The target was a carboxypeptidase regulatory-like domain-containing protein from Bremerella. Its binding site spanned a set of strands and their neighbouring loops, and the binder was a 69-residue miniprotein that laid two helices across them.

Target sequence: MNNRFPIVLLFSLAVFCGCHDSSGIQRFDVRGTVTYDGKPVPAGTIMLTPSPGNTGPGGYAEIRDGKFDTAEGGRGPTGGPHHVVIQGYDGKASPANELPMGNALFDPYETDVNLPTADSQNAFDIPASAIRKPTASGSRGKV

Starting binder sequence: QRYRRYRRTYRRFRRFLRNMDRGPNTAEDRRLERIIRRHIRQFQRNYRRLQRRRLRRRGLFRRRRRLAA

The target's strands presented Met47, Tyr60, Val85 and Gln87, along with the acidic Glu62 and Glu110. Its loops supplied Arg75, Asp107 and a nonpolar stretch from Leu99 to Met101. All structures and outcomes described here were predicted by computer, and none was measured. Each mutant was made from the running best, initially the starting binder, and compared with it.

Following L32E, the binder was predicted to bind the target more weakly. Leu32, in its second helix, had rested against the target's Tyr60, Gly74 and Arg75. The mutant could not be placed reliably, but a carboxylate probably made a poor substitute for that nonpolar packing, even with an arginine nearby.

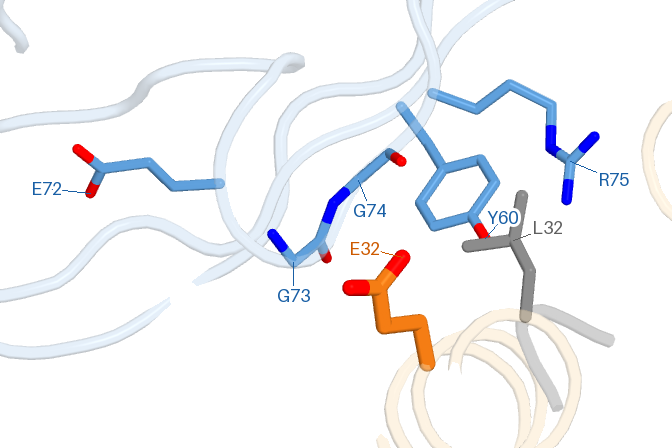
L32E is shown near the target's Tyr60, Gly74 and Arg75, with the old side chain gray, the new one orange and target residues blue. Dashes in these pictures mark polar contacts in a single prediction; a bond that most other predictions lack is treated as absent in the text.

Introduced into the second helix, Q42H was a large improvement for predicted binding. Like glutamine, histidine lay against the target's Tyr89, Leu99, Pro100 and Met101, while its hydrogen bond went to the backbone of Met101 instead of Gly102. The flat ring may have fitted this nonpolar niche better while still satisfying the backbone. This mutant became the running best.

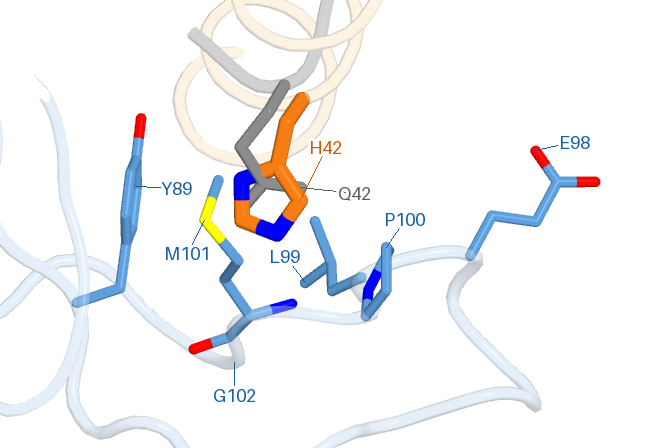
Q42H is shown among the target's Tyr89 and Leu99 to Gly102.

Carrying R5P, the binder formed a modelled interaction stronger than that of the running best, and the replacement was kept. Arg5, in the first helix, had made a salt bridge with the target's Asp107, which proline only grazed. The contacts did not explain the gain, although proline may have favorably constrained the start of the helix.

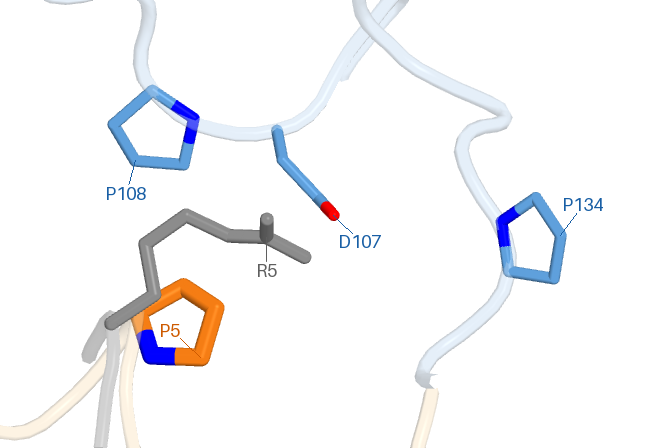
R5P is shown beside the target's Asp107 and Pro108.

Following F16S, L32K and R45A, the binder was expected to bind far more weakly. Phe16, in the first helix, had covered the target's Met47 and Gly58 to Tyr60, whereas serine scarcely reached Thr49. Binder Lys32 traded leucine's packing for hydrogen bonds, Ala45 gave up a salt bridge with the target's Glu98, and the binder shifted. Losing two hydrophobic side chains was a likely cause, though their effects could not be separated.

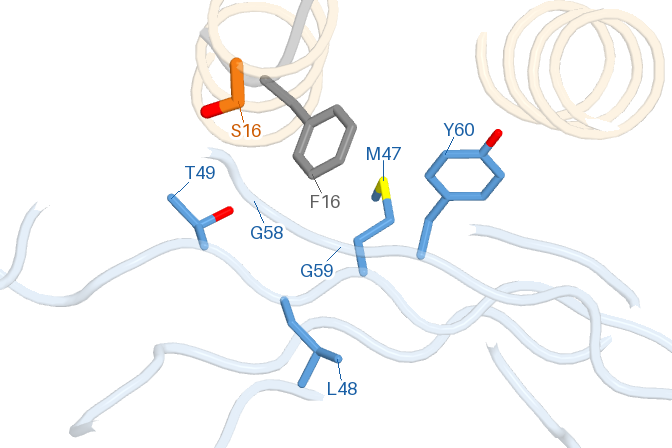
F16S is shown with the target's Met47, Thr49 and Gly58 to Tyr60.

Introduced alone into the second helix, H39R was a setback for predicted binding. Histidine had packed against the target's Thr45, Tyr60 and Glu62, hydrogen bonding to the latter two. Arginine reached the target's Met101 and formed a salt bridge with Glu62 but left Tyr60. In this background, the new charge pair apparently did not repay that loss.

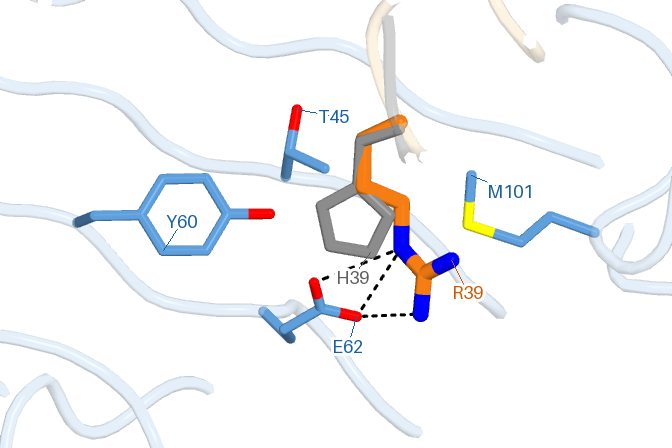
H39R is shown among the target's Thr45, Tyr60, Glu62 and Met101.

Carrying M20L, H39R and I40Y, the binder formed a computed interaction that roughly matched that of the running best. Arg39 made the same exchange as before, Leu20 brushed the target's Arg75, and position 40 still had no lasting partner. The added replacements may have offset the cost of Arg39, but none of the three was adopted from this mutant.

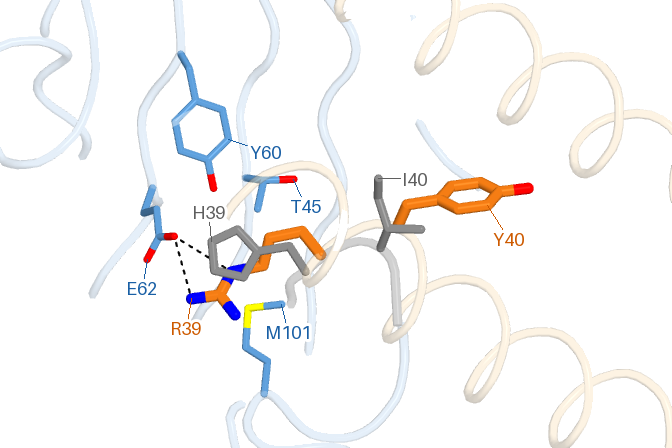
H39R and I40Y are shown with the target's Thr45, Tyr60, Glu62 and Met101.

Following H42N, predicted binding was far weaker. Asparagine preserved the hydrogen bonds to the backbone of the target's Met101 and Gly102, but lost the packing against Tyr89 and Pro100, and the binder moved. Hydrogen bonding alone thus seemed insufficient here, and the shorter amide probably left the niche underfilled.

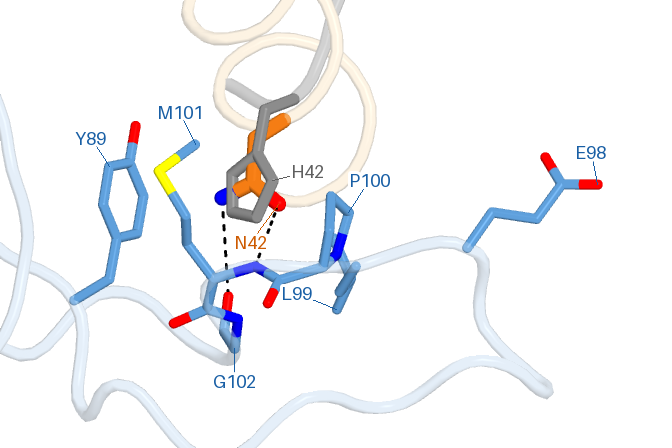
H42N is shown beside the target's Tyr89, Pro100, Met101 and Gly102.

Introduced together into the second helix, L32F, F43W and R45D were a large setback for modelled binding. Phe32 retained leucine's partners, while position 43 moved from the target's Gln87 to Pro108. Asp45 replaced a salt bridge to the target's Glu98 with a close approach of like charges. Repulsion and added bulk could both have contributed, and the binder settled in a different position.

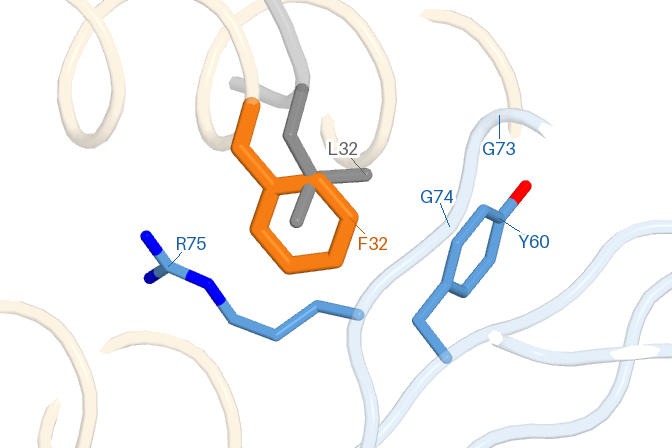
L32F is shown against the target's Tyr60, Gly74 and Arg75.

Carrying F13S, L32I and H42Q, the binder formed a predicted interaction far weaker than that of the running best. No dependable structure of the complex emerged. Serine removed the ring that had lain on the target's Met47 and Gln87, isoleucine altered the branching beside Tyr60, and glutamine undid the earlier gain at binder position 42. The share of each replacement remained unknown.

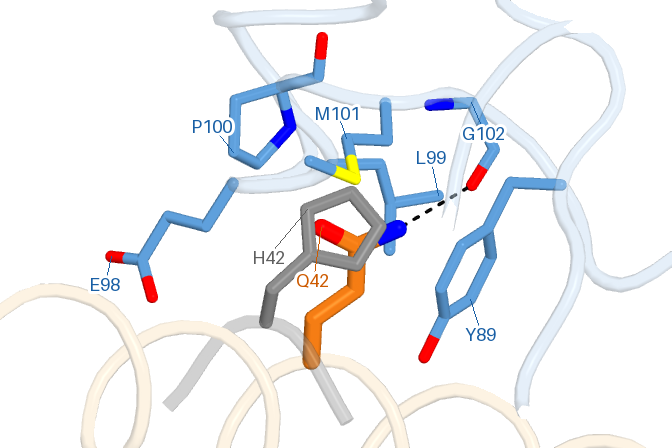
H42Q is shown with the target's Tyr89 and Glu98 to Gly102.

Following L32H, the binder was computed to bind more weakly. Histidine still touched the target's Tyr60 and Arg75 and added a hydrogen bond to Tyr60, but it lost Gly74, and binder His39 parted from Tyr60. Together with L32E, this suggested that the patch suited leucine better than a polar side chain, even one that found a hydrogen bond.

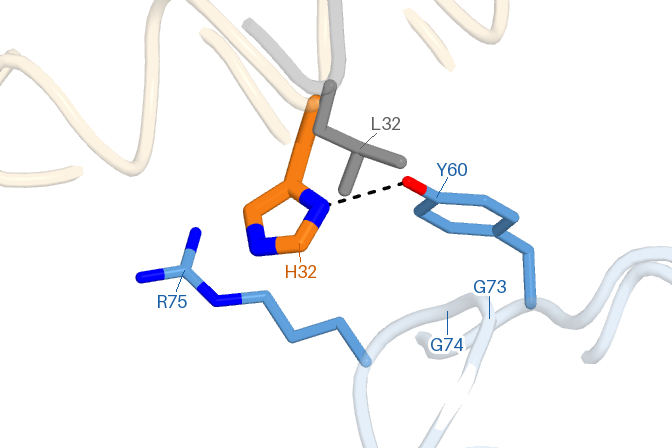
L32H is shown beside the target's Tyr60, Gly74 and Arg75.

Introduced into the binder's amino-terminal loop, R2G was a neutral change for predicted binding and was not kept. Arginine had only skimmed the target's Thr135, and glycine made no persistent contact, so there was apparently little to lose.

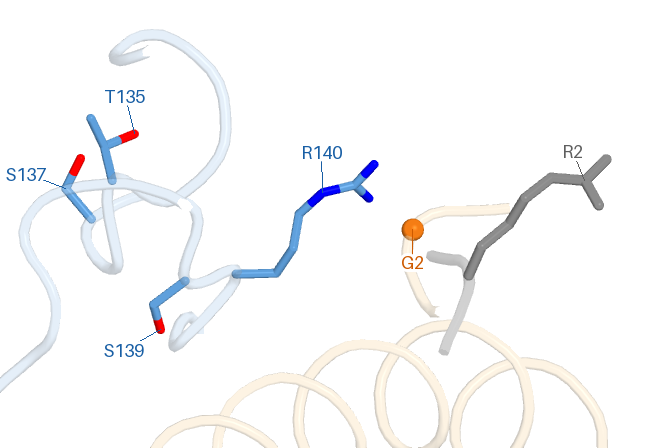
R2G is shown with the target's Thr135, Ser137, Ser139 and Arg140.

Carrying N19E, H39R and R45A, the binder formed a modelled interaction stronger than that of the running best. Asn19, in the first helix, had lacked a steady partner, whereas glutamate lay against the target's Pro57 and hydrogen bonded to the Gly58 backbone. Binder Arg39 paired with the target's Glu62, and Ala45 touched its Glu98 without the former salt bridge. The binder also shifted, and its Arg2 and Tyr6 engaged the target's Asp107. Since a carboxylate readily accepts a backbone hydrogen bond, Glu19 was a plausible contributor, but it was never tested alone. All three replacements were carried forward.

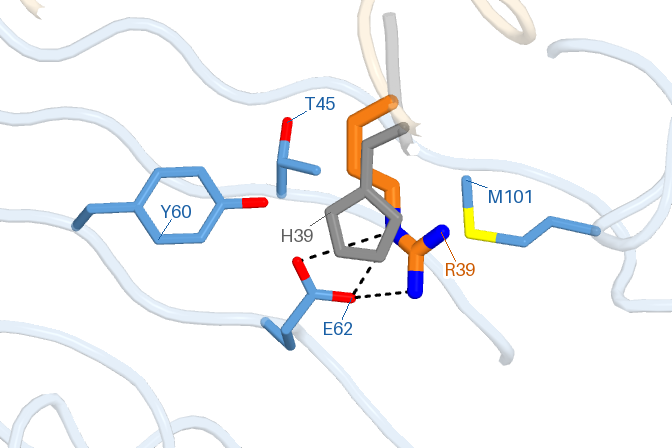
H39R is shown with the target's Thr45, Tyr60, Glu62 and Met101.

Following Y3H, T9Y and R12Q in the first helix, the binder was predicted to bind more weakly. Position 3 remained out of steady contact, and Tyr9 gained a hydrogen bond to the target's Thr45 but left Pro108. Binder Gln12 touched the target's Thr49, giving up arginine's packing against His83 and Val85 and its salt bridge with Glu110. That lost charge pair was one possible cause.

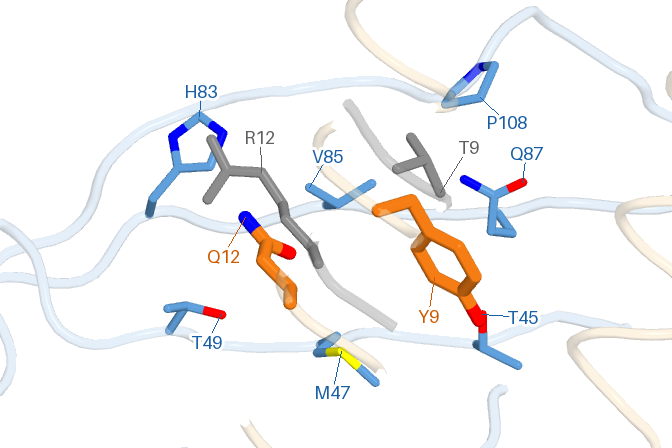
R12Q and T9Y are shown with the target's Thr45, Thr49, His83, Val85 and Gln87.

Introduced together, R2Y, E19H and R49V were a large setback for computed binding. Tyr2 lost the salt bridge with the target's Asp107. His19 left the target's Pro57 and Gly58 for Pro50, and Val49 exchanged a hydrogen bond to the target's Asn103 for contact with Asn97. Each replacement removed a polar link, and the losses may have added up.

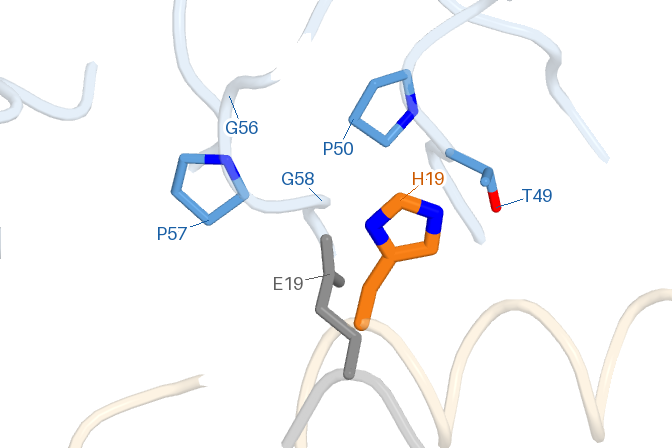
E19H is shown near the target's Pro50, Pro57 and Gly58.

Carrying F16H, D29Y and H42W, the binder formed a predicted interaction far weaker than that of the running best. Its placement was too uncertain to assign new contacts. Histidine made the ring that had covered the target's Met47 more polar, and tryptophan may have been too large for the niche beside the target's Tyr89. Binder Asp29 had made only glancing contact with the target's Arg75.

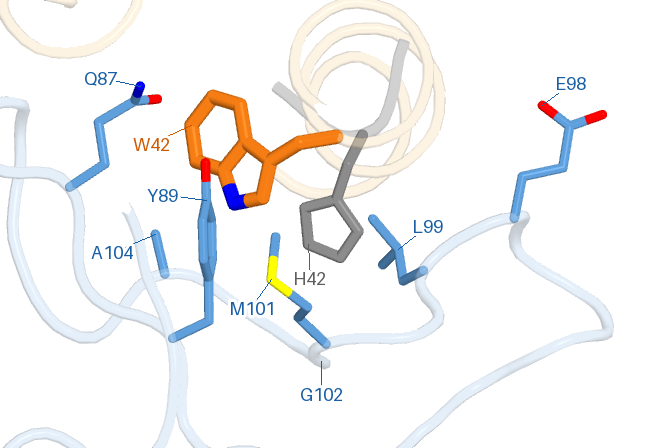
H42W is shown laid onto the earlier design's pose, near the target's Tyr89, Leu99 and Met101.

Following N46Q in the second helix, the binder was expected to bind about as strongly as before. Both amides hydrogen bonded to the backbone of the target's Ala104. The longer glutamine also leaned on the target's Asn103 and Ala104, to no evident benefit, and Asn46 stayed in the binder.

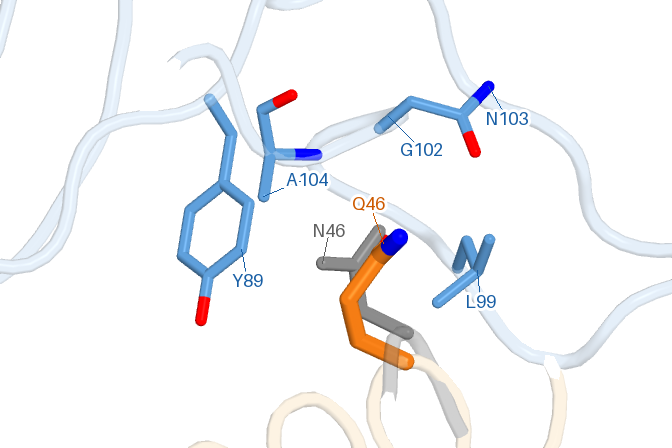
N46Q is shown beside the target's Asn103 and Ala104.

Introduced into the first helix, F13K was a setback for modelled binding. Lysine maintained contact with the target's Met47 but replaced packing against Gln87 with a hydrogen bond. A flexible, charged chain probably covered this strand surface less well than an aromatic ring, and would cost more to withdraw from water.

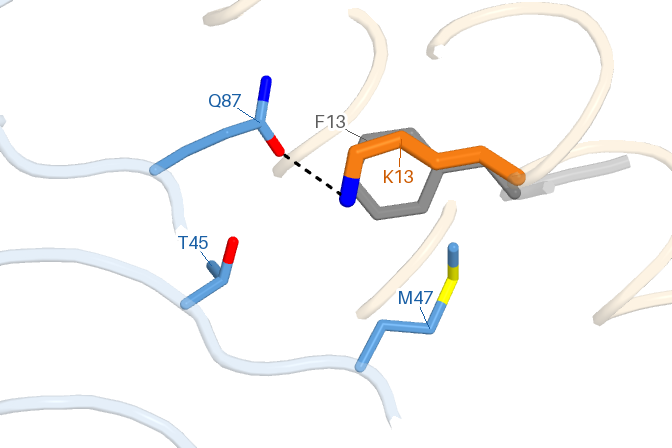
F13K is shown with the target's Thr45, Met47 and Gln87.

Carrying I35R, the binder formed a computed interaction comparable to that of the running best. Ile35, in the second helix, had hardly met the target's Tyr60, Glu62 and Gly73. Arginine packed against the latter two and hydrogen bonded to the Gly73 backbone, while binder Arg53 came near the target's like-charged Arg132. Gains and costs may have cancelled, and the replacement was dropped.

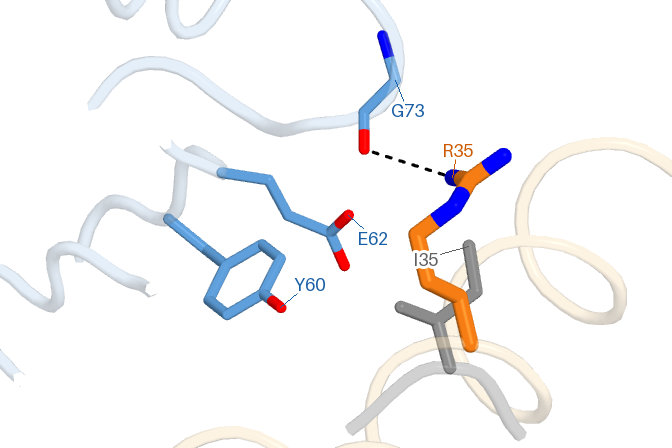
I35R is shown near the target's Tyr60, Glu62 and Gly73.

The best design overall therefore carried R5P, N19E, H39R, Q42H and R45A. It was predicted to bind far more strongly than the starting binder, with a confidently modelled interface.

Final binder sequence: QRYRPYRRTYRRFRRFLREMDRGPNTAEDRRLERIIRRRIRHFQANYRRLQRRRLRRRGLFRRRRRLAA

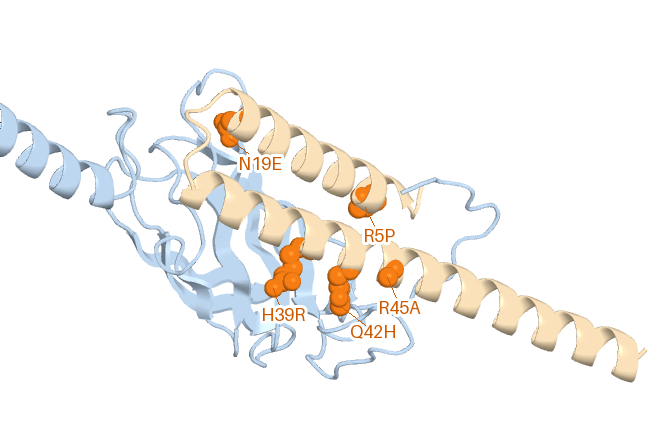
The final complex is shown with the target pale blue, the binder pale orange and the side chains that differ from the start as orange spheres.

Taken together, the predictions favored a hydrophobic centre, with binder Phe13 and Phe16 over the target's Met47 and binder Leu32 and Ile36 against its Tyr60. Single replacements supported phenylalanine over lysine at position 13 and leucine over polar residues at 32, while the evidence for Phe16 came from combined mutants. The clearest preference was for histidine at 42, which both packed into the niche formed by the target's Tyr89 and Leu99 to Met101 and hydrogen bonded to the loop backbone.

Around that centre, the favored design matched the target's acidic residues with arginines: Arg2 with Asp107, Arg8 and Arg12 with Glu110, Arg39 with Glu62, and Arg48 with Glu98. Arg39, however, was unfavorable alone and was part of a gain only alongside Glu19 and Ala45. Proline was preferred at binder position 5, for reasons the contacts did not reveal. The predictions argued against trading central packing for hydrogen bonds or putting an amide at position 42 and, less directly, against enlarging the central side chains or placing an acid beside the target's Glu98.